A phenylalanine on an exposed strand marks the binding site on the target, the cell shape determination protein CcmA from Shewanella. A 67-residue minibinder lays a strand of its own alongside that strand and rests a helix on the aromatic ring. All structures and binding effects described here are computed predictions, not measurements.

Target sequence: MFRQKQPANPLSFIAQECHLTGKLIFSGDVLIAGHVSGDIKAQGNVTIEPNGTVDGDILCRELMIAGQLAGKARCKKITLHEQGIFEGDAYCENIEILDGGQFLGYRHREPLTKTPSES

Starting binder: PRLTMDEDNYLLDENGEIVAHVAFGILTMPASLGPTSKQAAQLMEAFKKSREEFVRLFEKILEEAAQ

Predicted complex (target, then binder):
Amino acid sequence: MFRQKQPANPLSFIAQECHLTGKLIFSGDVLIAGHVSGDIKAQGNVTIEPNGTVDGDILCRELMIAGQLAGKARCKKITLHEQGIFEGDAYCENIEILDGGQFLGYRHREPLTKTPSES
Amino acid sequence: PRLTMDEDNYLLDENGEIVAHVAFGILTMPASLGPTSKQAAQLMEAFKKSREEFVRLFEKILEEAAQ
Repeated sequence: MFRQKQPANPLSFIAQECHLTGKLIFSGDVLIAGHVSGDIKAQGNVTIEPNGTVDGDILCRELMIAGQLAGKARCKKITLHEQGIFEGDAYCENIEILDGGQFLGYRHREPLTKTPSES
Repeated sequence: PRLTMDEDNYLLDENGEIVAHVAFGILTMPASLGPTSKQAAQLMEAFKKSREEFVRLFEKILEEAAQ
């Protein structure tokens, strides 16, 4: 069996001019400066940079939105920054919306037994 | 630090340990290296020019961080 090579405790950066479509799976943290159309599953934290956009669903540990998200987010905590726009459904234990952040949708509090059991 | 990039675009240190990887417009590296988003963007711009420019810029960033 051949293991995929990766740096330890990885951080992945999706460049601003990059346009990715499909299901993306990351074993660590992700910084999104480009555009993703589809689903993101990350074992670490996801940050959507001010110029970044995600159209689809995100599953991660904690999510910071300084750009745009249209879709569903499932994580423990969402932080929506001053320029951030989140349009859709949030499934999280905690959400923090900074002055200027725009949340257009519904927040659903995740049951503790569902989210922590995925470890 | 002397870095080399292999044919699959893995950036390796002198011990053969992976320092970074570039694939599909995605730059992956250890979170502990902590480059800024601007530095990461500059690295990807250099990669678009050539693998050699990417390596040279990465080495420069590491040298400056060690000062």

The binder's G25, L27, M29 and A31 form backbone hydrogen bonds with the target's A15, F13, L11 and N9, respectively, while A40, A41 and M44 of the binder helix cover target F13. Each candidate is made from, and compared with, the baseline: the best design so far.

## Candidate 1: A31L

Binder A31, in the loop after the pairing strand, hydrogen-bonds through its backbone to target N9. Here leucine is examined in its place, and predicted binding is essentially unaffected. The bond persists, the leucine touches target N9 and L11, and binder P35 also meets target L11. The added contact brings no evident benefit, and the swap is not kept.

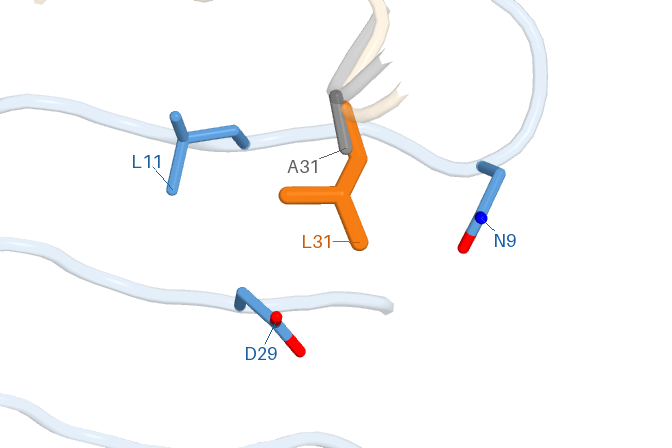
A31L with target N9, L11 and D29, showing the old side chain in gray, the new one in orange and target residues in blue. Here and below, any dashes link polar atoms that lie close in one sampled model; the text counts only contacts that most of the models share.

## Candidate 2: A40E

Binder A40, on the helix, lies against target F13. Exchanging it for glutamate gives far poorer predicted binding. No reliable bound arrangement emerges, plausibly because a longer, charged side chain cannot be buried against the ring without crowding it and giving up water.

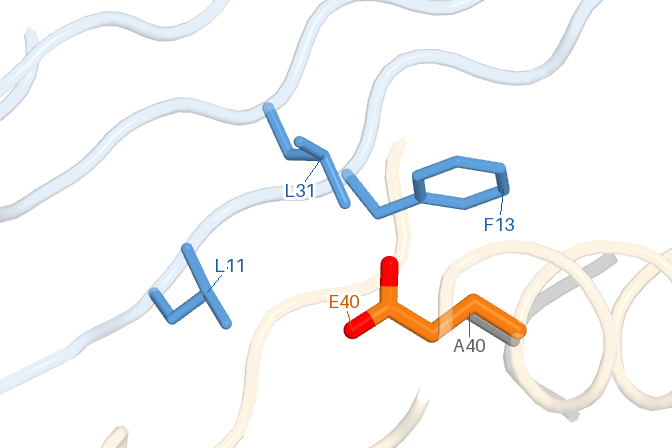
A40E beside target L11, F13 and L31.

## Candidate 3: L27Y

Binder L27, in the strand, pairs its backbone with target F13. The tyrosine variant seems, by prediction, to bind much less strongly than the baseline. The complex cannot be modelled with confidence. Tyrosine offers the same backbone groups, so the likely difficulty is fitting its bulky ring into the space leucine occupies.

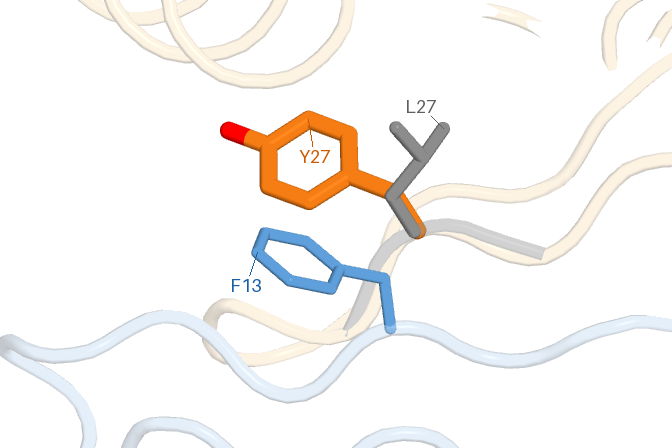
L27Y next to target F13.

## Candidate 4: S37A

Binder S37, on the helix, forms a hydrogen bond with target E49. The predicted effect of alanine on binding is favorable, and S37A enters the baseline. The methyl group now rests against E49. An exposed hydrogen bond may be worth little in competition with water, whereas alanine stays small and generally stabilizes a helix.

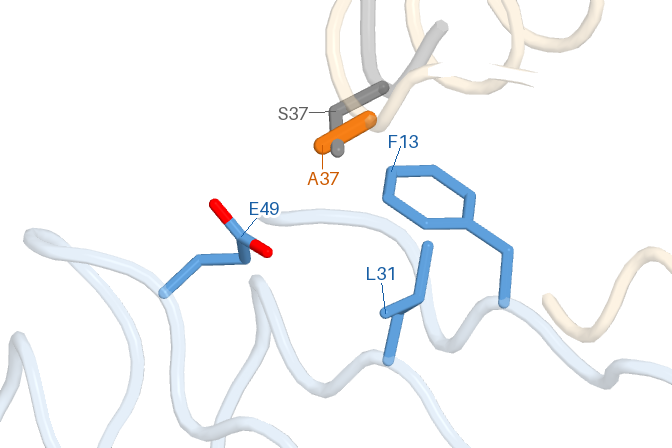
S37A with target F13, L31 and E49.

## Candidate 5: I26R

Binder I26 reaches from the strand to target L20. Here arginine is examined, and modelled binding is greatly diminished. The variant finds no dependable placement on the target. The swap probably puts a charge on a nonpolar patch, and it also removes a β-branched residue well suited to strands.

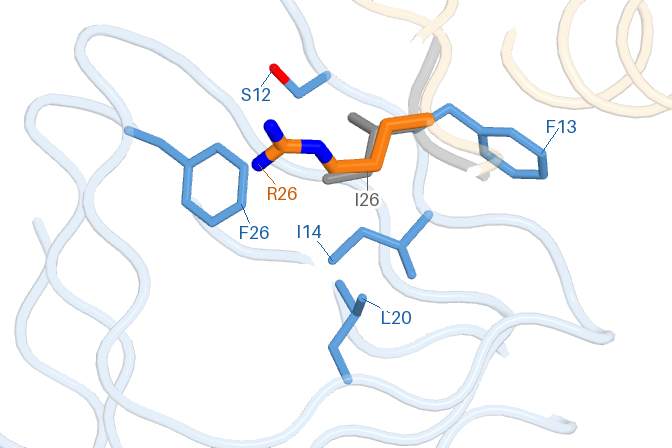
I26R, laid onto the earlier design's pose, with target S12, F13, I14, L20 and F26.

## Candidate 6: T28L

Binder T28, also in the strand, hydrogen-bonds to target S12. The result with leucine is far poorer predicted binding. Leucine touches target Q6, P7, P10 and S12, and binder L27 gains contact with target F13, but the hydrogen bond disappears and binder I26 leaves target L20. Broader contact apparently cannot replace a small polar residue that fits.

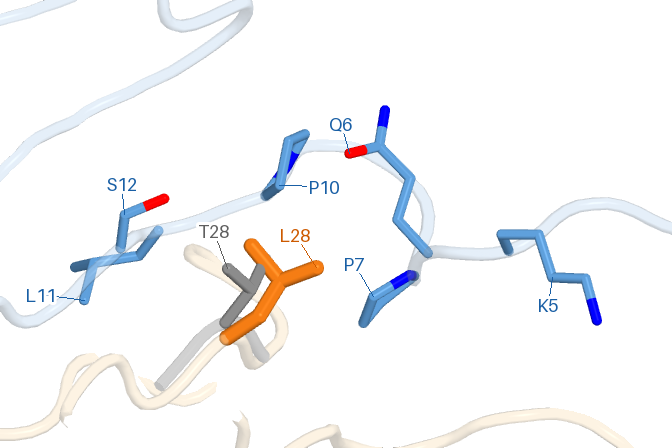
T28L among target K5, Q6, P7, P10, L11 and S12.

## Candidate 7: A31L

In the baseline carrying S37A, binder A31 both touches target N9 and bonds to its backbone. The leucine variant is predicted to bind less strongly than this baseline. It retains both interactions and adds target L11, so the contacts do not explain the decline. A swap that is neutral in one background can evidently carry a cost in another.

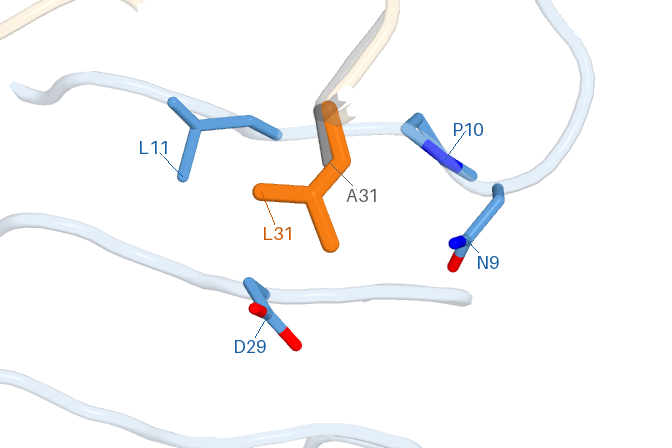
A31L near target N9, P10, L11 and D29.

## Candidate 8: L27T

Threonine replaces binder L27, the backbone partner of target F13. The computed effect on binding is severely detrimental, and the binder's position becomes uncertain. Threonine usually suits strands, which suggests that strand preference is not enough here and that leucine's nonpolar bulk matters.

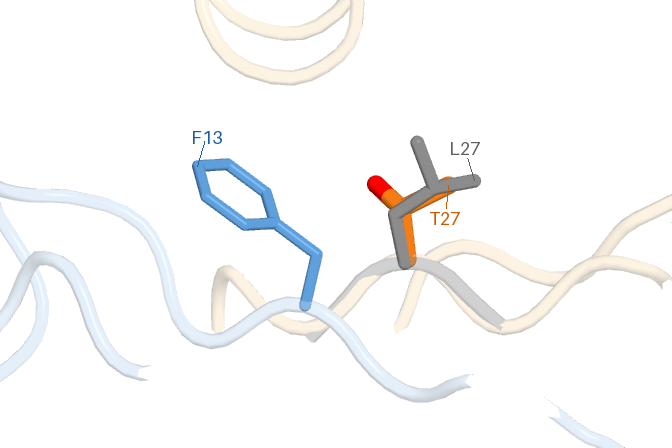
L27T beside target F13.

## Candidate 9: A37W

Binder A37 rests against target E49. Here tryptophan is examined, and predicted binding is sharply diminished. No convincing complex forms in the model. The indole is probably too large for the place where the helix approaches the target.

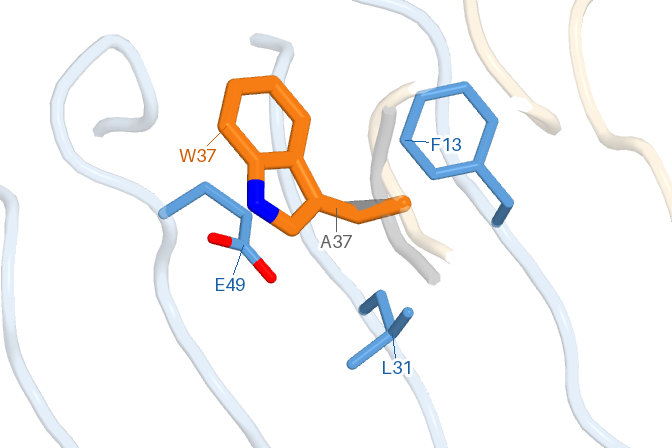
A37W with target F13, L31 and E49.

## Candidate 10: I18L

Binder I18, in a loop, contacts K5 and P7 near the target's amino terminus. Its isomer leucine gives poorer predicted binding. Leucine keeps both partners and adds target Q6, so lost contact is not the explanation. Isoleucine's branching close to the backbone may support the loop better.

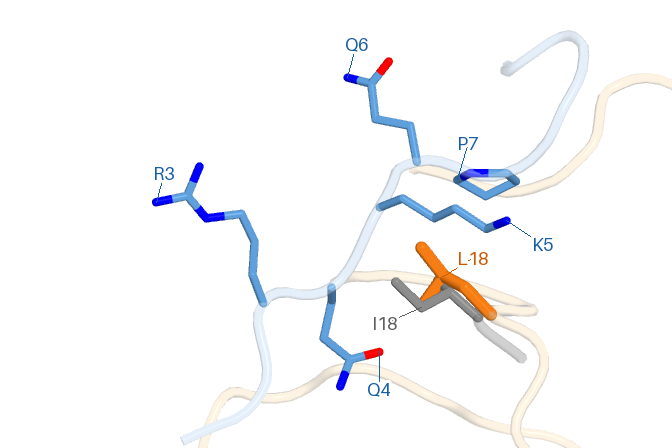
I18L alongside target R3, Q4, K5, Q6 and P7.

## Candidate 11: E17A

The binder's own E17 lies in a loop and has no persistent contact with the target. The alanine variant seems, in the model, to bind about as strongly as the baseline. Alanine finds no partner either, consistent with a position that contributes little to the interface. Glutamate stays.

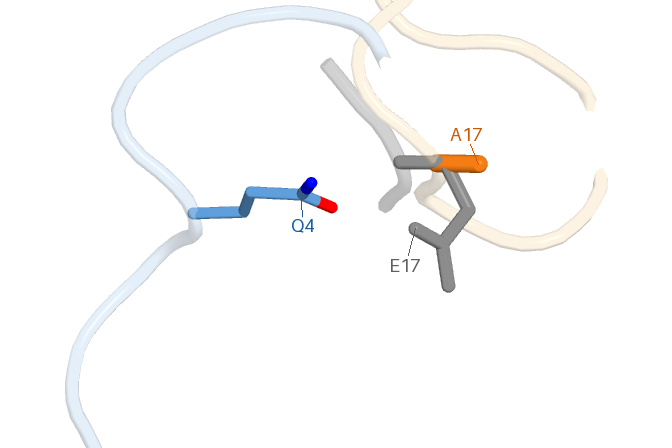
Binder swap E17A near target Q4.

## Candidate 12: F24G

Binder F24, in the loop before the pairing strand, only grazes target C18 and L20. The predicted effect of glycine on binding is favorable, and F24G joins S37A in the baseline. Contact with those residues remains marginal and does not account for the gain. Glycine may let the loop turn into the strand with less strain.

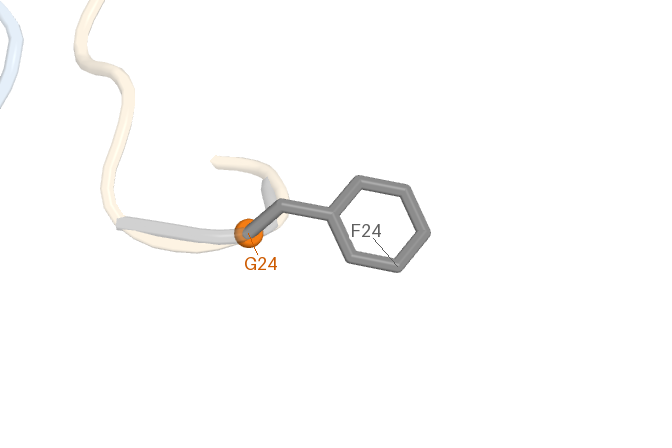
F24G, with no target residue close enough to be drawn.

## Candidate 13: G25W

Binder G25, in the same loop, makes a backbone hydrogen bond to target A15. Here tryptophan is examined, and computed binding is about unchanged. The bond survives and the indole meets target A15, E17 and C18, while binder I26 loses target L20. Gain and loss may cancel, and the baseline keeps glycine.

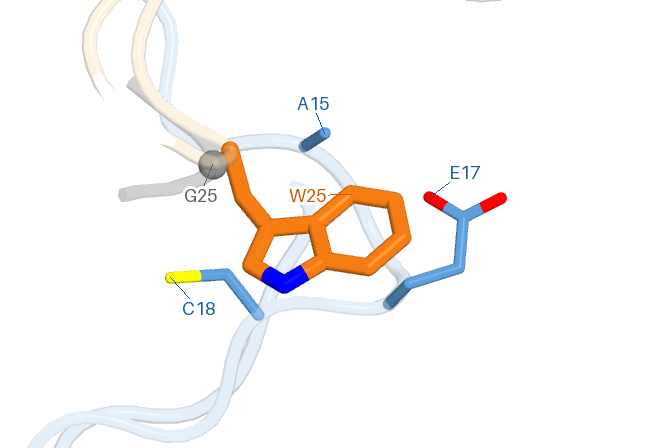
G25W with target A15, E17 and C18.

## Candidate 14: A37L

Leucine replaces binder A37, the helix residue facing target E49. The upshot is far poorer predicted binding. Leucine reaches target F13 as well as E49, and binder I26 gains target F26, but binder A41 loses its contact with F13. Taken with the tryptophan result, this suggests that bulk at position 37 disturbs the seating of the helix.

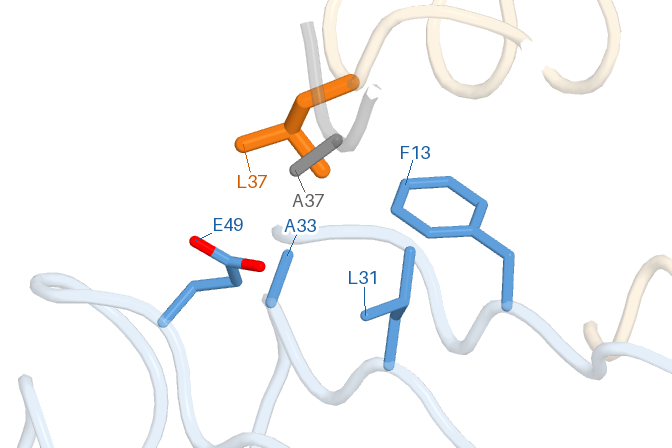
A37L among target F13, L31, A33 and E49.

## Candidate 15: E45K

Binder E45, on the helix, sits near the like charge of target E17. The lysine variant is expected to bind about as strongly as the baseline, and it is not adopted. The repulsive pairing is gone, but lysine forms no lasting contact, and binder Y10 loses touch with target K5. Water may already screen the two glutamates, leaving little to gain.

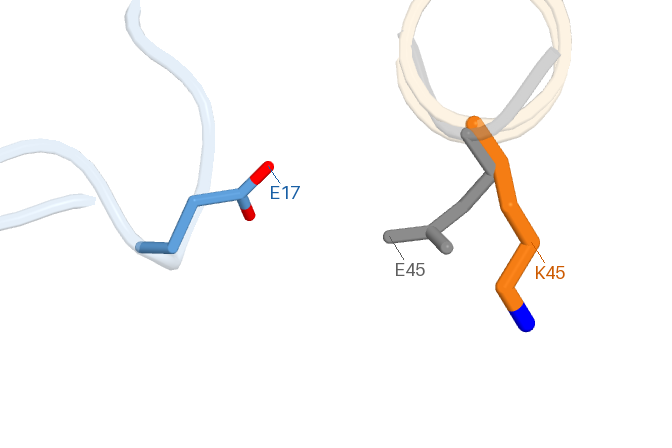
E45K near target E17.

## Candidate 16: L27S

Serine takes the place of binder L27, whose backbone pairs with target F13. The modelled effect on binding is strongly detrimental, and no well-defined complex results. Since tyrosine, threonine and serine all fare alike, the position probably needs leucine's size and nonpolar character together, perhaps to support the binder's own fold.

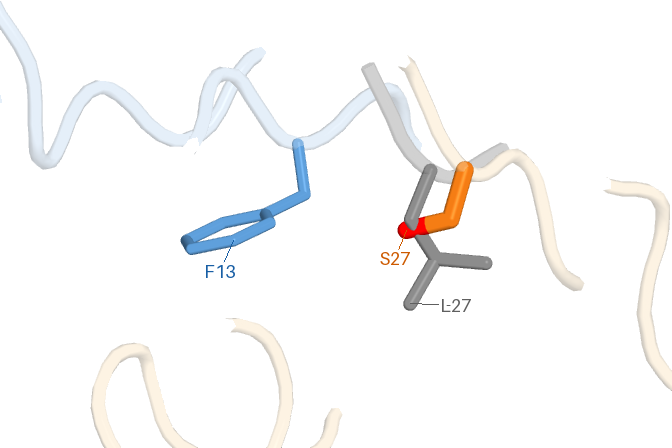
L27S next to target F13.

## Candidate 17: P35I

Binder P35, in the loop leading to the helix, lies against target L11. Here isoleucine is examined; predicted binding is enhanced, and the swap is kept. Isoleucine only brushes L11, so closer packing on the target is not the reason. Removing proline's backbone constraint may help the loop seat the strand and helix together.

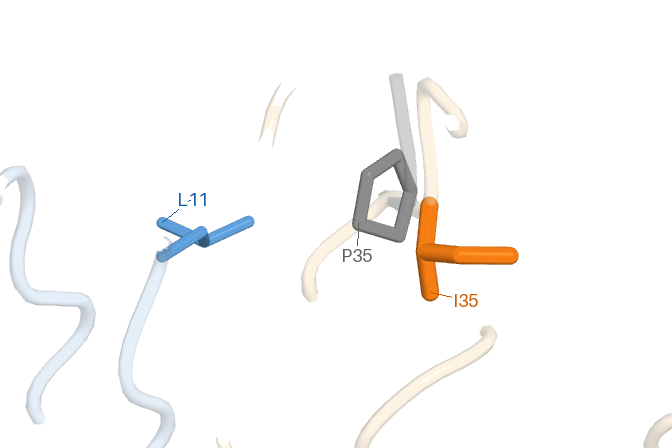
P35I beside target L11.

## The resulting design

The best design carries F24G+P35I+S37A. It is predicted to bind far better than the starting binder, and its interface is modelled with confidence.

Final binder: PRLTMDEDNYLLDENGEIVAHVAGGILTMPASLGITAKQAAQLMEAFKKSREEFVRLFEKILEEAAQ

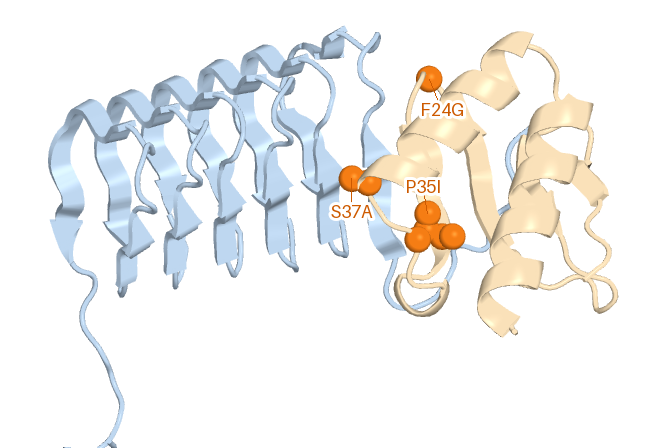
The whole final complex, with the target in pale blue, the binder in pale orange and the side chains that differ from the start as orange spheres.

The predictions favor a binder that pairs its backbone, at positions 25, 27, 29 and 31, with the target stretch from A15 to N9. Along this segment they favor a nonpolar isoleucine at 26 against target L20, leucine at 27, and threonine at 28 for its hydrogen bond to target S12. Binder I18 and P30 meet target P7, with isoleucine preferred to leucine at 18. In the final model, binder D6 forms a salt bridge with target R3 and binder Y10 lies against the same arginine, although no swap tests either.

On the helix, the favored face is compact and nonpolar: binder A40, A41 and M44 over target F13, and alanine at 37 against target E49. In the flanking loops, glycine at 24 and isoleucine at 35 are preferred, possibly for their effect on the binder's shape, since neither makes much contact.

The predictions argue against arginine at 26, glutamate at 40, hydroxyl-bearing replacements at 27, leucine at 28 and bulky residues at 37. Larger side chains at 25 and 31 add contact without improving predicted binding, and reversing the charge at 45 gains nothing. What the target appears to reward is undisturbed strand pairing and a helix whose small side chains let it sit close over F13.